# Side chains at the interface of a minibinder and a uracil-DNA glycosylase

The target is a type-4 uracil-DNA glycosylase from Acidimicrobiaceae.

Target sequence: MGLPELEALEAEVRACHACRLSAGRHQAVPGEGAAPAPLLVVGEGPGAREDELGRPFVGRSGQLLDALLADETGLDRSGLYIANTVKCRPPGNRTPRPDEVEACRGFLARQIHLVDPVVIVALGQSAAAWFLGPGARVGALRGQVLEWEGRALVVTYHPSAALRGGAAIVAALRSDLARASVALAERRR

Starting binder: DFSYKDMDDYSKREVAEVFRAALKPKSLRAFASGDFSGLTPAQQRYIKKFRENFKESGLLELVLAQ

This is the structural model for those sequences.
């Protein structure tokens, strides 16, 4: 890691009390990975393990995601960046509320500019809505490569949905990550 | 890192099926055999770690079940 601006941003995240989620967290979870990086992966928010360790996607669903990313893109966290739409764990792992996402929005926006990805993967409804608005539905948007602010955007299921939904959801997630991998290869030429 | 030791048997079977579905054939063969020579460094990192964790918890046998 060598970007002083990203390090400063991550420190701001750790010190942030801009919304109610700061009251219940053990610690904020800024993000993790390389910057700049060609691939950015965006999830919903920290779970229990992430809250404890200060790192994104380190629980069950995160392990599944790491496996799928390595298999489909050839990248691990040394070659991509992972972040969430909110940086603090919601009580009981509930979905972040719109005002909580809005209070936190500036951090992810700045991370996108500093990481400067050519491909973004949005995992689940909250991440899809961050990019495409509250009417975004993962099932309708997945299976294609979208454009967002000059970057490729691939919407897919959150890996926690795969843990609940079994092989069919896993297959969809694999297919969407393979699609992201093709887009990555095409845009990095 | 996450340990699967504390999961009940039903949940372990569900997790095993999800991981079996998630791994490509080459990765699944490496997971089964313990021979990682055909995998990329990224794949080797997570496969080795998962194999050790799954062996300790009994999930390895469940992933390998036909």
């Amino acid at each position: 890691m060598g970007l002083p601006e990203l390090e400063a941003l991550e420190a701001e995240v750790r010190a942030c009390h801009a919304c109610r989620l700061s009251a219940g967290r053990h610690q904020a979870v800024p993000g993790e990975g390389a910057a700049p990086a060609p691939l950015l992966v965006v999830g919903e928010g920290p779970g229990a393990r992430e809250d404890e360790l200060g790192r994104p996607f380190v629980g069950r669903s995160g392990q599944l995601l790491d496996a799928l990313l390595a298999d489909e893109t050839g990248l691990d966290r040394s070659g991509l960046y992972i972040a969430n739409t909110v940086k603090c764990r919601p009580p009981g792992n509930r979905t972040p509320r719109p005002d909580e996402v809005e209070a936190c929005r500036g951090f992810l926006a700045r991370q996108i500019h500093l990481v400067d990805p050519v491909v973004i993967v949005a995992l689940g409804q909250s991440a899809a809505a961050w990019f495409l608005g509250p009417g975004a539905r993962v099932g309708a948007l997945r299976g294609q490569v979208l454009e967002w602010e000059g970057r490729a955007l691939v919407v897919t299921y959150h890996p926690s949905a795969a843990l609940r939904g079994g092989a069919a959801i896993v297959a969809a997630l694999r297919s969407d990550l393979a699609r992201a991998s093709v887009a990555l290869a095409e845009r990095r030429r | 890192d996450f340990s699967y030791k504390d999961m009940d048997d039903y949940s372990k079977r569900e997790v095993a099926e999800v991981f079996r579905a998630a791994l490509k054939p080459k990765s699944l063969r490496a997971f089964a055999s313990g021979d990682f020579s055909g995998l990329t460094p990224a794949q080797q990192r997570y496969i080795k770690k998962f194999r050790e964790n799954f062996k300790e918890s009994g999930l390895l046998e469940l992933v390998l079940a036909q």

All structures and outcomes here are computed predictions, and binding has not been measured.

## Helix 1 and the loops on either side

Q: What does A22E/L23H/K24I do, where the binder's helix 1 runs into a loop?

A: Computed binding goes down. In the starting design, Ala22 rests on target Leu68, while Lys24 hydrogen-bonds to target Asp71 and forms a salt bridge with Glu72. Isoleucine cannot supply that charge, but the variant has no reliable placement and no single change can be blamed. The start remains the parent, the design on which trials build.

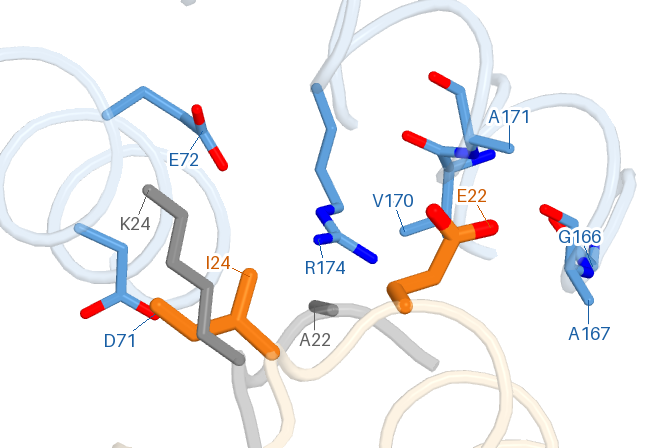
K24I and A22E overlaid on the parent's pose, with old side chains gray, new ones orange, and target residues, including Asp71, Glu72 and Arg174, blue. Dashes in these pictures mark polar contacts in a single prediction; a bond that most other predictions lack is treated as absent in the text.

Q: How does F2G, in the binder's N-terminal loop, fare?

A: Computed binding holds about level, and the parent stays. Phe2's packing against target Arg60 disappears, but binder Ser3 and Met7 take up contact with that arginine, which may compensate.

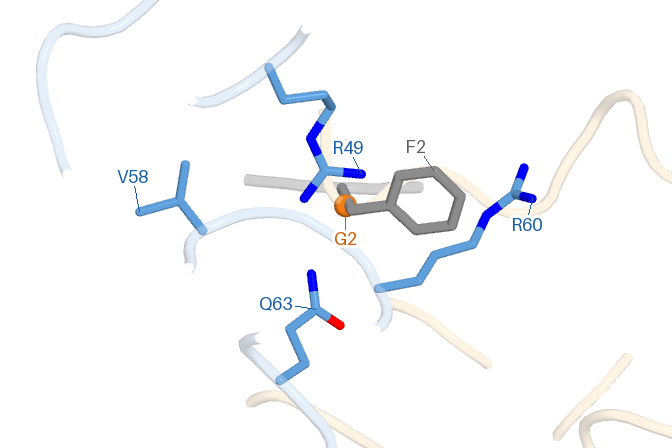
F2G near target Arg49, Arg60 and Gln63.

Q: What follows from V18Y in helix 1?

A: This change sends computed binding down. Binder Val18 sits against target Leu64, Leu163 and Val170, a hydrophobic patch that may have no room for tyrosine. The variant's position is too uncertain to confirm this.

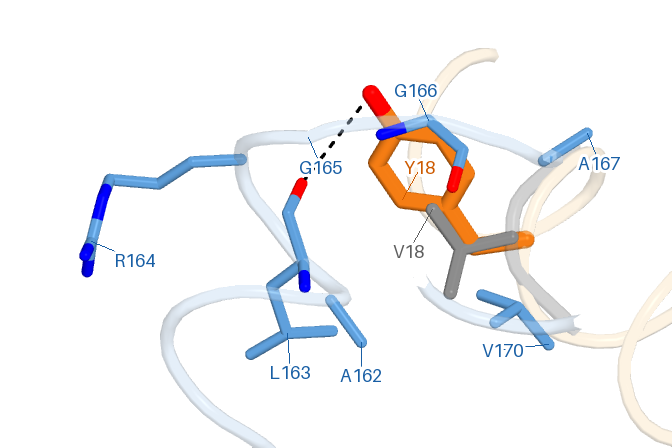
V18Y beside target Leu163, Ala167 and Val170.

Q: What about Y4H/A21D/A22Y, spanning the N-terminal loop and helix 1?

A: Computed binding falls, with no dependable pose. In the parent, Tyr4 contacts target Arg60 and Gln63, Ala21 lies against target Ala167 and Val170, and Ala22 meets target Leu68. Charge and bulk plausibly suit those alanine sites poorly, though the trial does not separate the changes.

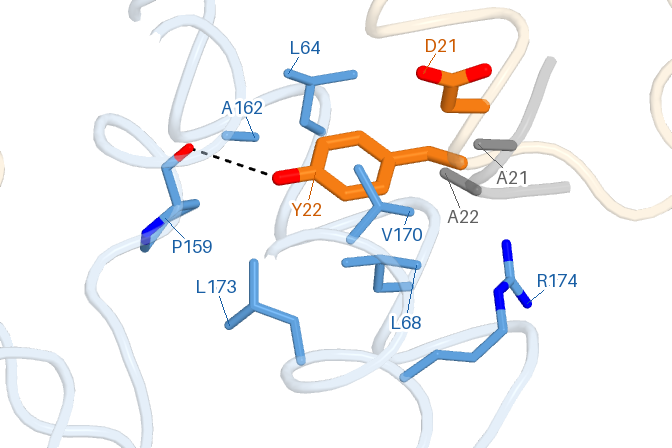
A22Y and A21D among target Leu68, Val170 and Arg174.

## Helix 3 and the N-terminal loop

Q: What happens with Y46V in helix 3?

A: Computed binding goes up, and this variant becomes the parent. Tyr46 lay against target Ala67 and Ala70 and hydrogen-bonded to Asp71; Val46 lies against target Asp66 and Ala70. Binder Arg45 gains a hydrogen bond to target Ser78, so the smaller side chain may let helix 3 seat more comfortably.

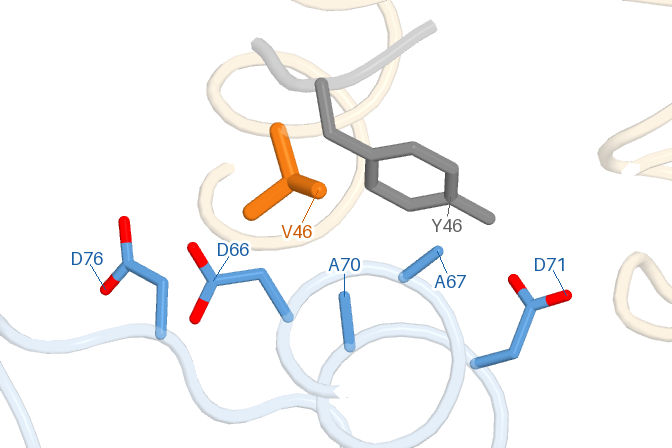
Y46V with target Asp66, Ala67, Ala70 and Asp71.

Q: And R45Y, one position earlier?

A: Computed binding drops steeply. Binder Arg45 pairs with target Asp76 and hydrogen-bonds to Ser78. Neutral tyrosine cannot form the salt bridge, a likely reason the variant cannot be placed with confidence.

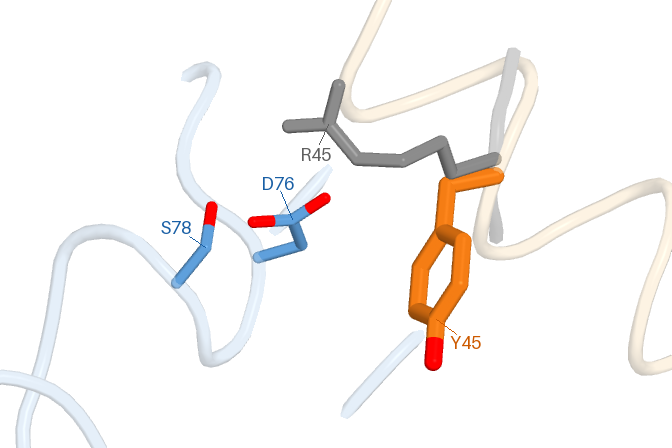
R45Y by target Asp76 and Ser78.

Q: What does F2G do with Val46 in place?

A: There is little movement in computed binding, and the change is not kept. Here Phe2 touches target Arg49, Gly59, Arg60 and Gln63, whereas glycine only grazes the surface. The contacts do not explain why that loss is tolerated.

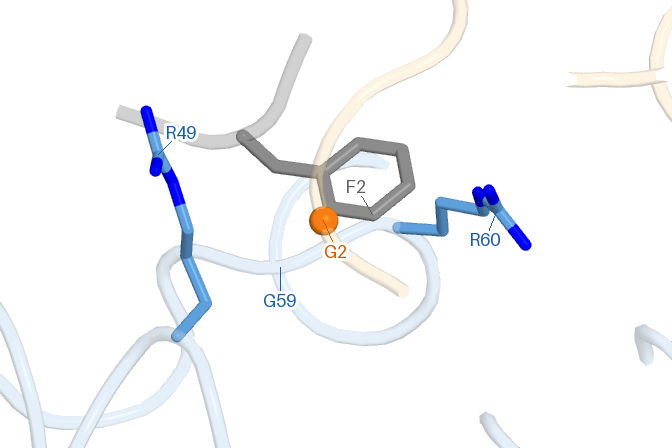
F2G near target Arg49, Gly59 and Arg60, with the parent overlaid on the variant's pose.

Q: How does F50L in helix 3 compare with the parent?

A: Computed binding goes up sharply, making this the new parent. Phe50 pressed on target Gln63, Asp66 and Ala67, while Leu50 just brushes Gln63. The binder shifts, bringing its Val46 onto target Ala67 and its Ser57 into a hydrogen bond with target Arg60. The ring may have obstructed a better fit.

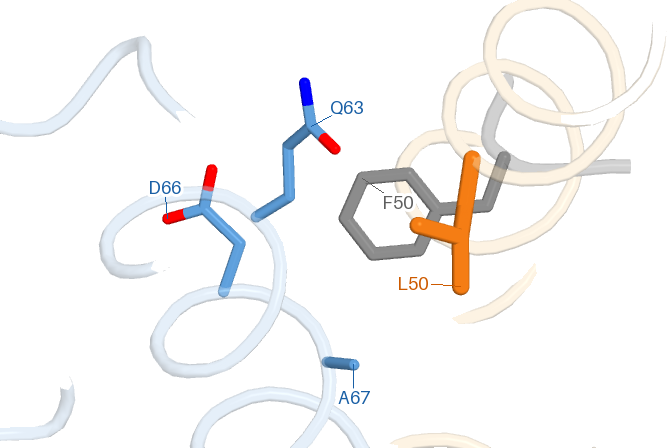
F50L facing target Gln63, Asp66 and Ala67.

Q: What is the effect of F2G alongside Leu50?

A: Computed binding is essentially unchanged, so Phe2 stays, although it now has no lasting target contact. Gly2 and binder Asp1 bond to target Arg60 while binder Ser57 lets go of it, perhaps an even trade.

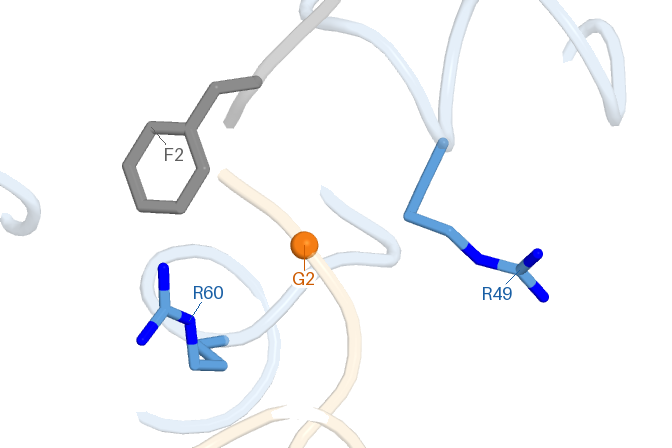
F2G with target Arg49 and Arg60, the parent superimposed on the variant's pose.

Q: Where does Q43W, in helix 3, take the design?

A: It takes computed binding down. Gln43 hydrogen-bonds to target Asp71; tryptophan spreads across target Ala67, Ala70 and Asp71 without that bond. The binder moves, and its Lys24 and Ser27 also lose hydrogen bonds to Asp71, suggesting that packing cannot replace this polar network.

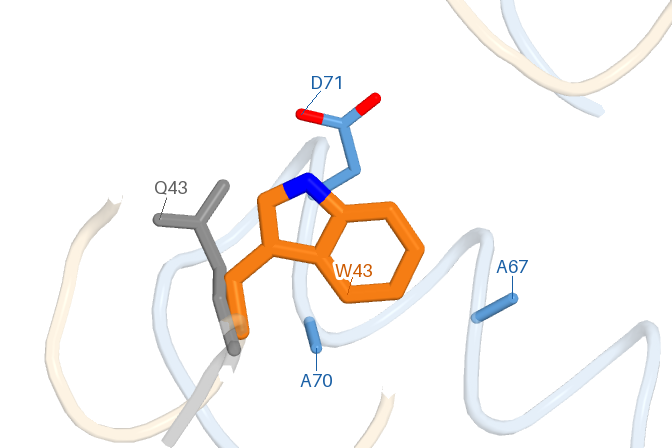
Q43W against target Ala67, Ala70 and Asp71.

Q: What comes of D1I/Y4N/F54H, in the N-terminal loop and helix 3?

A: Computed binding declines. The light target contacts of binder Asp1 and Tyr4 vanish, and the pose shifts. Phe54 leaned on target Arg60, whereas His54 hydrogen-bonds to target Gln63. Any of these changes could be responsible.

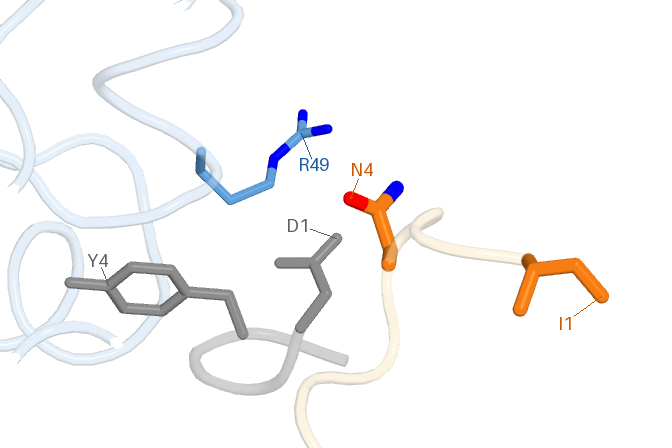
Y4N and D1I with target Arg49, the parent overlaid on the variant's pose.

Q: How does the design respond to N53Q in helix 3?

A: Computed binding stays about where it was, and the parent is retained. Asn53's hydrogen bond to target Arg60 gives way to a glancing contact with target Gln63 as the binder shifts, so that bond appears dispensable.

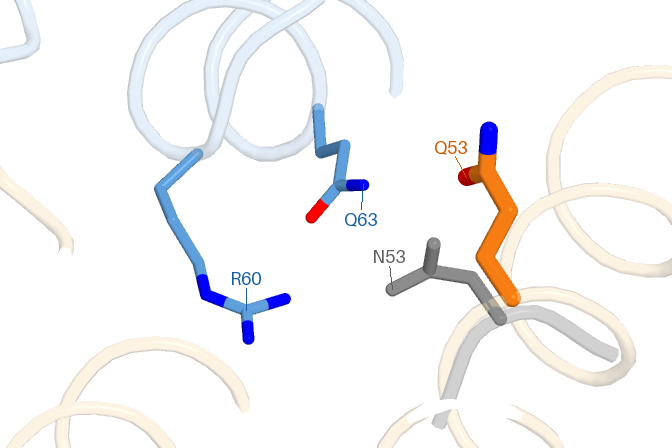
N53Q near target Arg60 and Gln63.

## Around the target helix bearing Gln63 and Ala67

Q: What does F19Y do in the binder's helix 1?

A: Computed binding goes down. Phe19 nestles against target Gln63 and Leu64. Tyrosine keeps the Leu64 packing and hydrogen-bonds to its backbone, but the binder moves and its Arg45 loses the bond to target Ser78. Accommodating a polar group here may cost more than it returns.

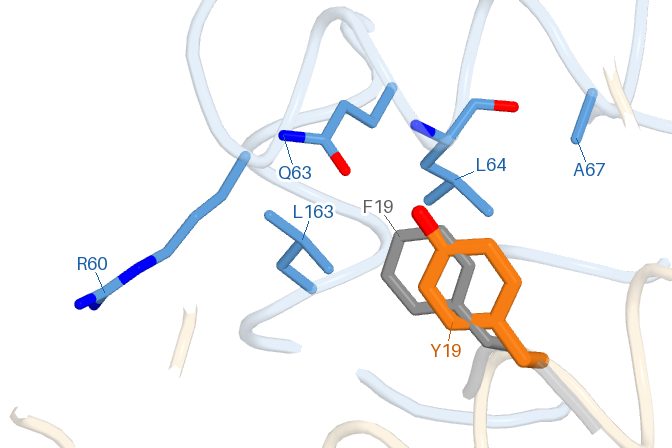
F19Y among target Gln63, Leu64 and Leu163.

Q: How does L23E, in the loop after helix 1, turn out?

A: Computed binding goes far down, and no trustworthy pose emerges. Leu23 only skims target Ala67, Asp71 and Arg174, so lost contact explains little. Glutamate might repel Asp71, or the leucine may support the binder's own fold.

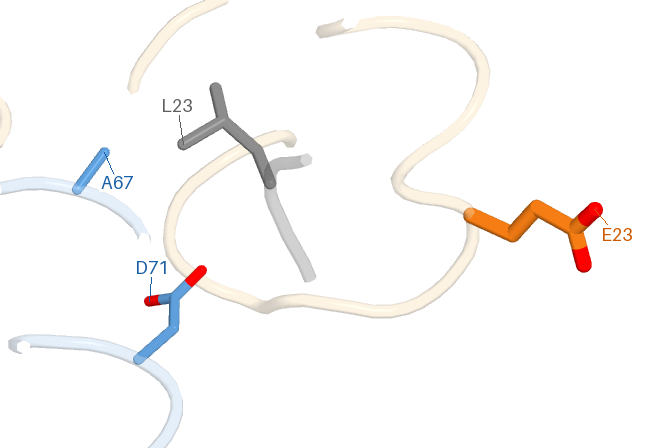
L23E overlaid on the parent's pose, by target Ala67 and Asp71.

Q: What about L50M in helix 3?

A: The result is lower computed binding. Both side chains touch target Gln63 lightly, and methionine also reaches Ala67. Binder Ser57 loses its bond to target Arg60, but that was tolerated with F2G, so the contacts leave the cause unclear.

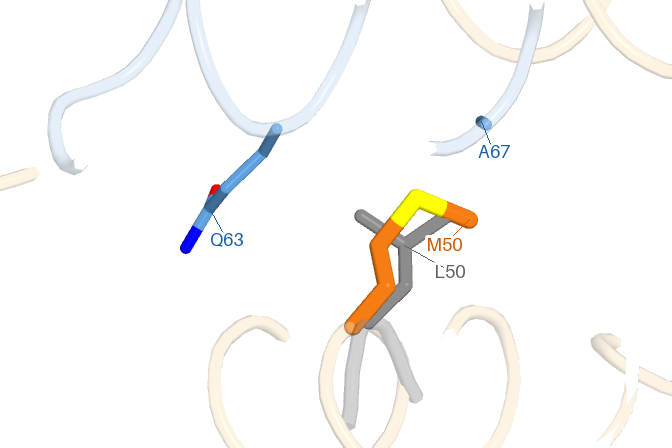
L50M beside target Gln63 and Ala67.

Q: What happens with F19K in helix 1?

A: Computed binding falls a long way. Lys19 contacts and hydrogen-bonds to target Gln63 but gives up phenylalanine's packing against Leu64. Together with F19Y, this suggests that the site prefers a wholly nonpolar side chain.

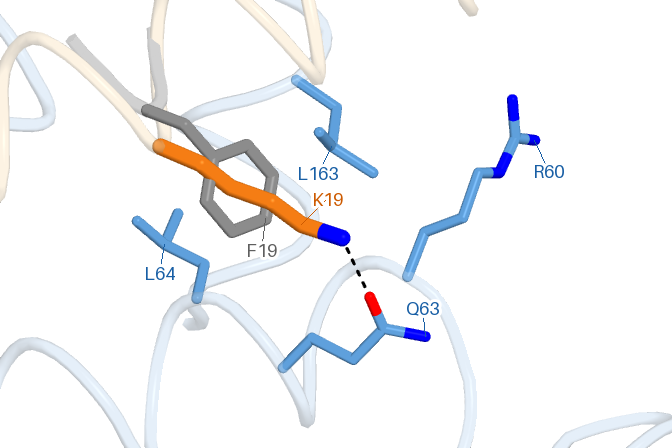
F19K with target Arg60, Gln63 and Leu64.

Q: How do the loop changes F2G/Y4F/T40N fare together?

A: Computed binding goes up, and all three enter the parent. Phe4 settles against target Arg60 and Gln63, where Tyr4 made only faint contact with the target. Binder Gly2 and Asp1 hydrogen-bond to the backbone of target Arg60, and Asp1 also to that of Ser61. Binder Asn40 scarcely reaches target Gly74. F2G alone made little difference on the same parent, so the gain seems to need at least one of the other changes.

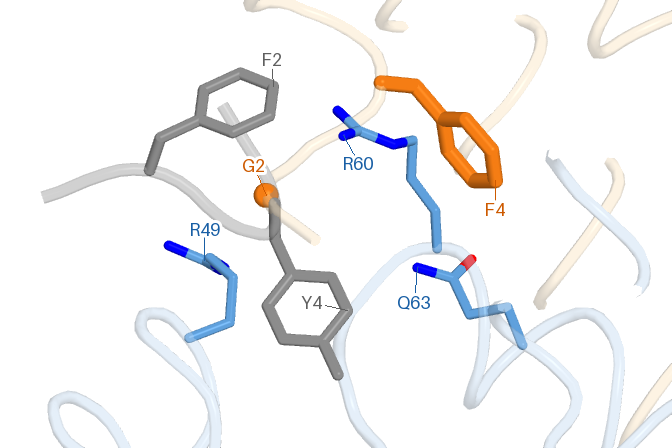
Y4F and F2G near target Arg49, Arg60 and Gln63, with the parent overlaid on the variant's pose.

Q: What does L50F in helix 3 do to this parent?

A: Computed binding goes down sharply, so Leu50 stays. Phenylalanine packs against target Gln63 and Ala67, which leucine merely grazes, and binder Asp1 ends up near the like-charged target Glu50. This mirrors F50L: more contact here does not mean a better predicted fit.

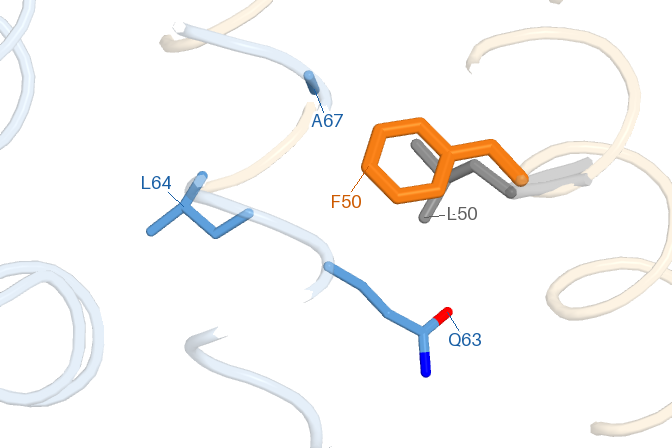
L50F facing target Gln63, Leu64 and Ala67.

## The interface as a whole

The best design carries F2G/Y4F/T40N/Y46V/F50L, and its computed binding is far above that of the start.

Final binder: DGSFKDMDDYSKREVAEVFRAALKPKSLRAFASGDFSGLNPAQQRVIKKLRENFKESGLLELVLAQ

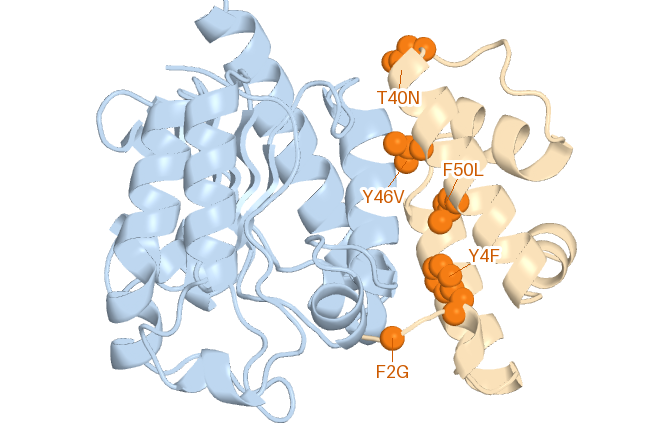
The final complex, with the target pale blue, the binder pale orange and side chains that differ from the start as orange spheres.

The predictions favor a nonpolar face on helix 1: compact Val18 against target Leu64 and Leu163, Phe19 against target Gln63 and Leu64, and probably a small Ala22 against target Leu68. The target's acidic residues call for polar partners, with binder Lys24, Ser27 and Gln43 bonding to Asp71, and the positive Lys24 and Arg45 pairing with Glu72 and Asp76 respectively.

On helix 3, the predictions prefer modest aliphatic side chains, valine at 46 and leucine at 50. They also favor an N-terminal loop lying along target Arg60, as seen when Gly2, Phe4 and Asn40 come together. They argue against tyrosine at binder positions 18, 45 or 46, tryptophan at 43, phenylalanine or methionine at 50, polar groups at 19, and a negative charge at 23.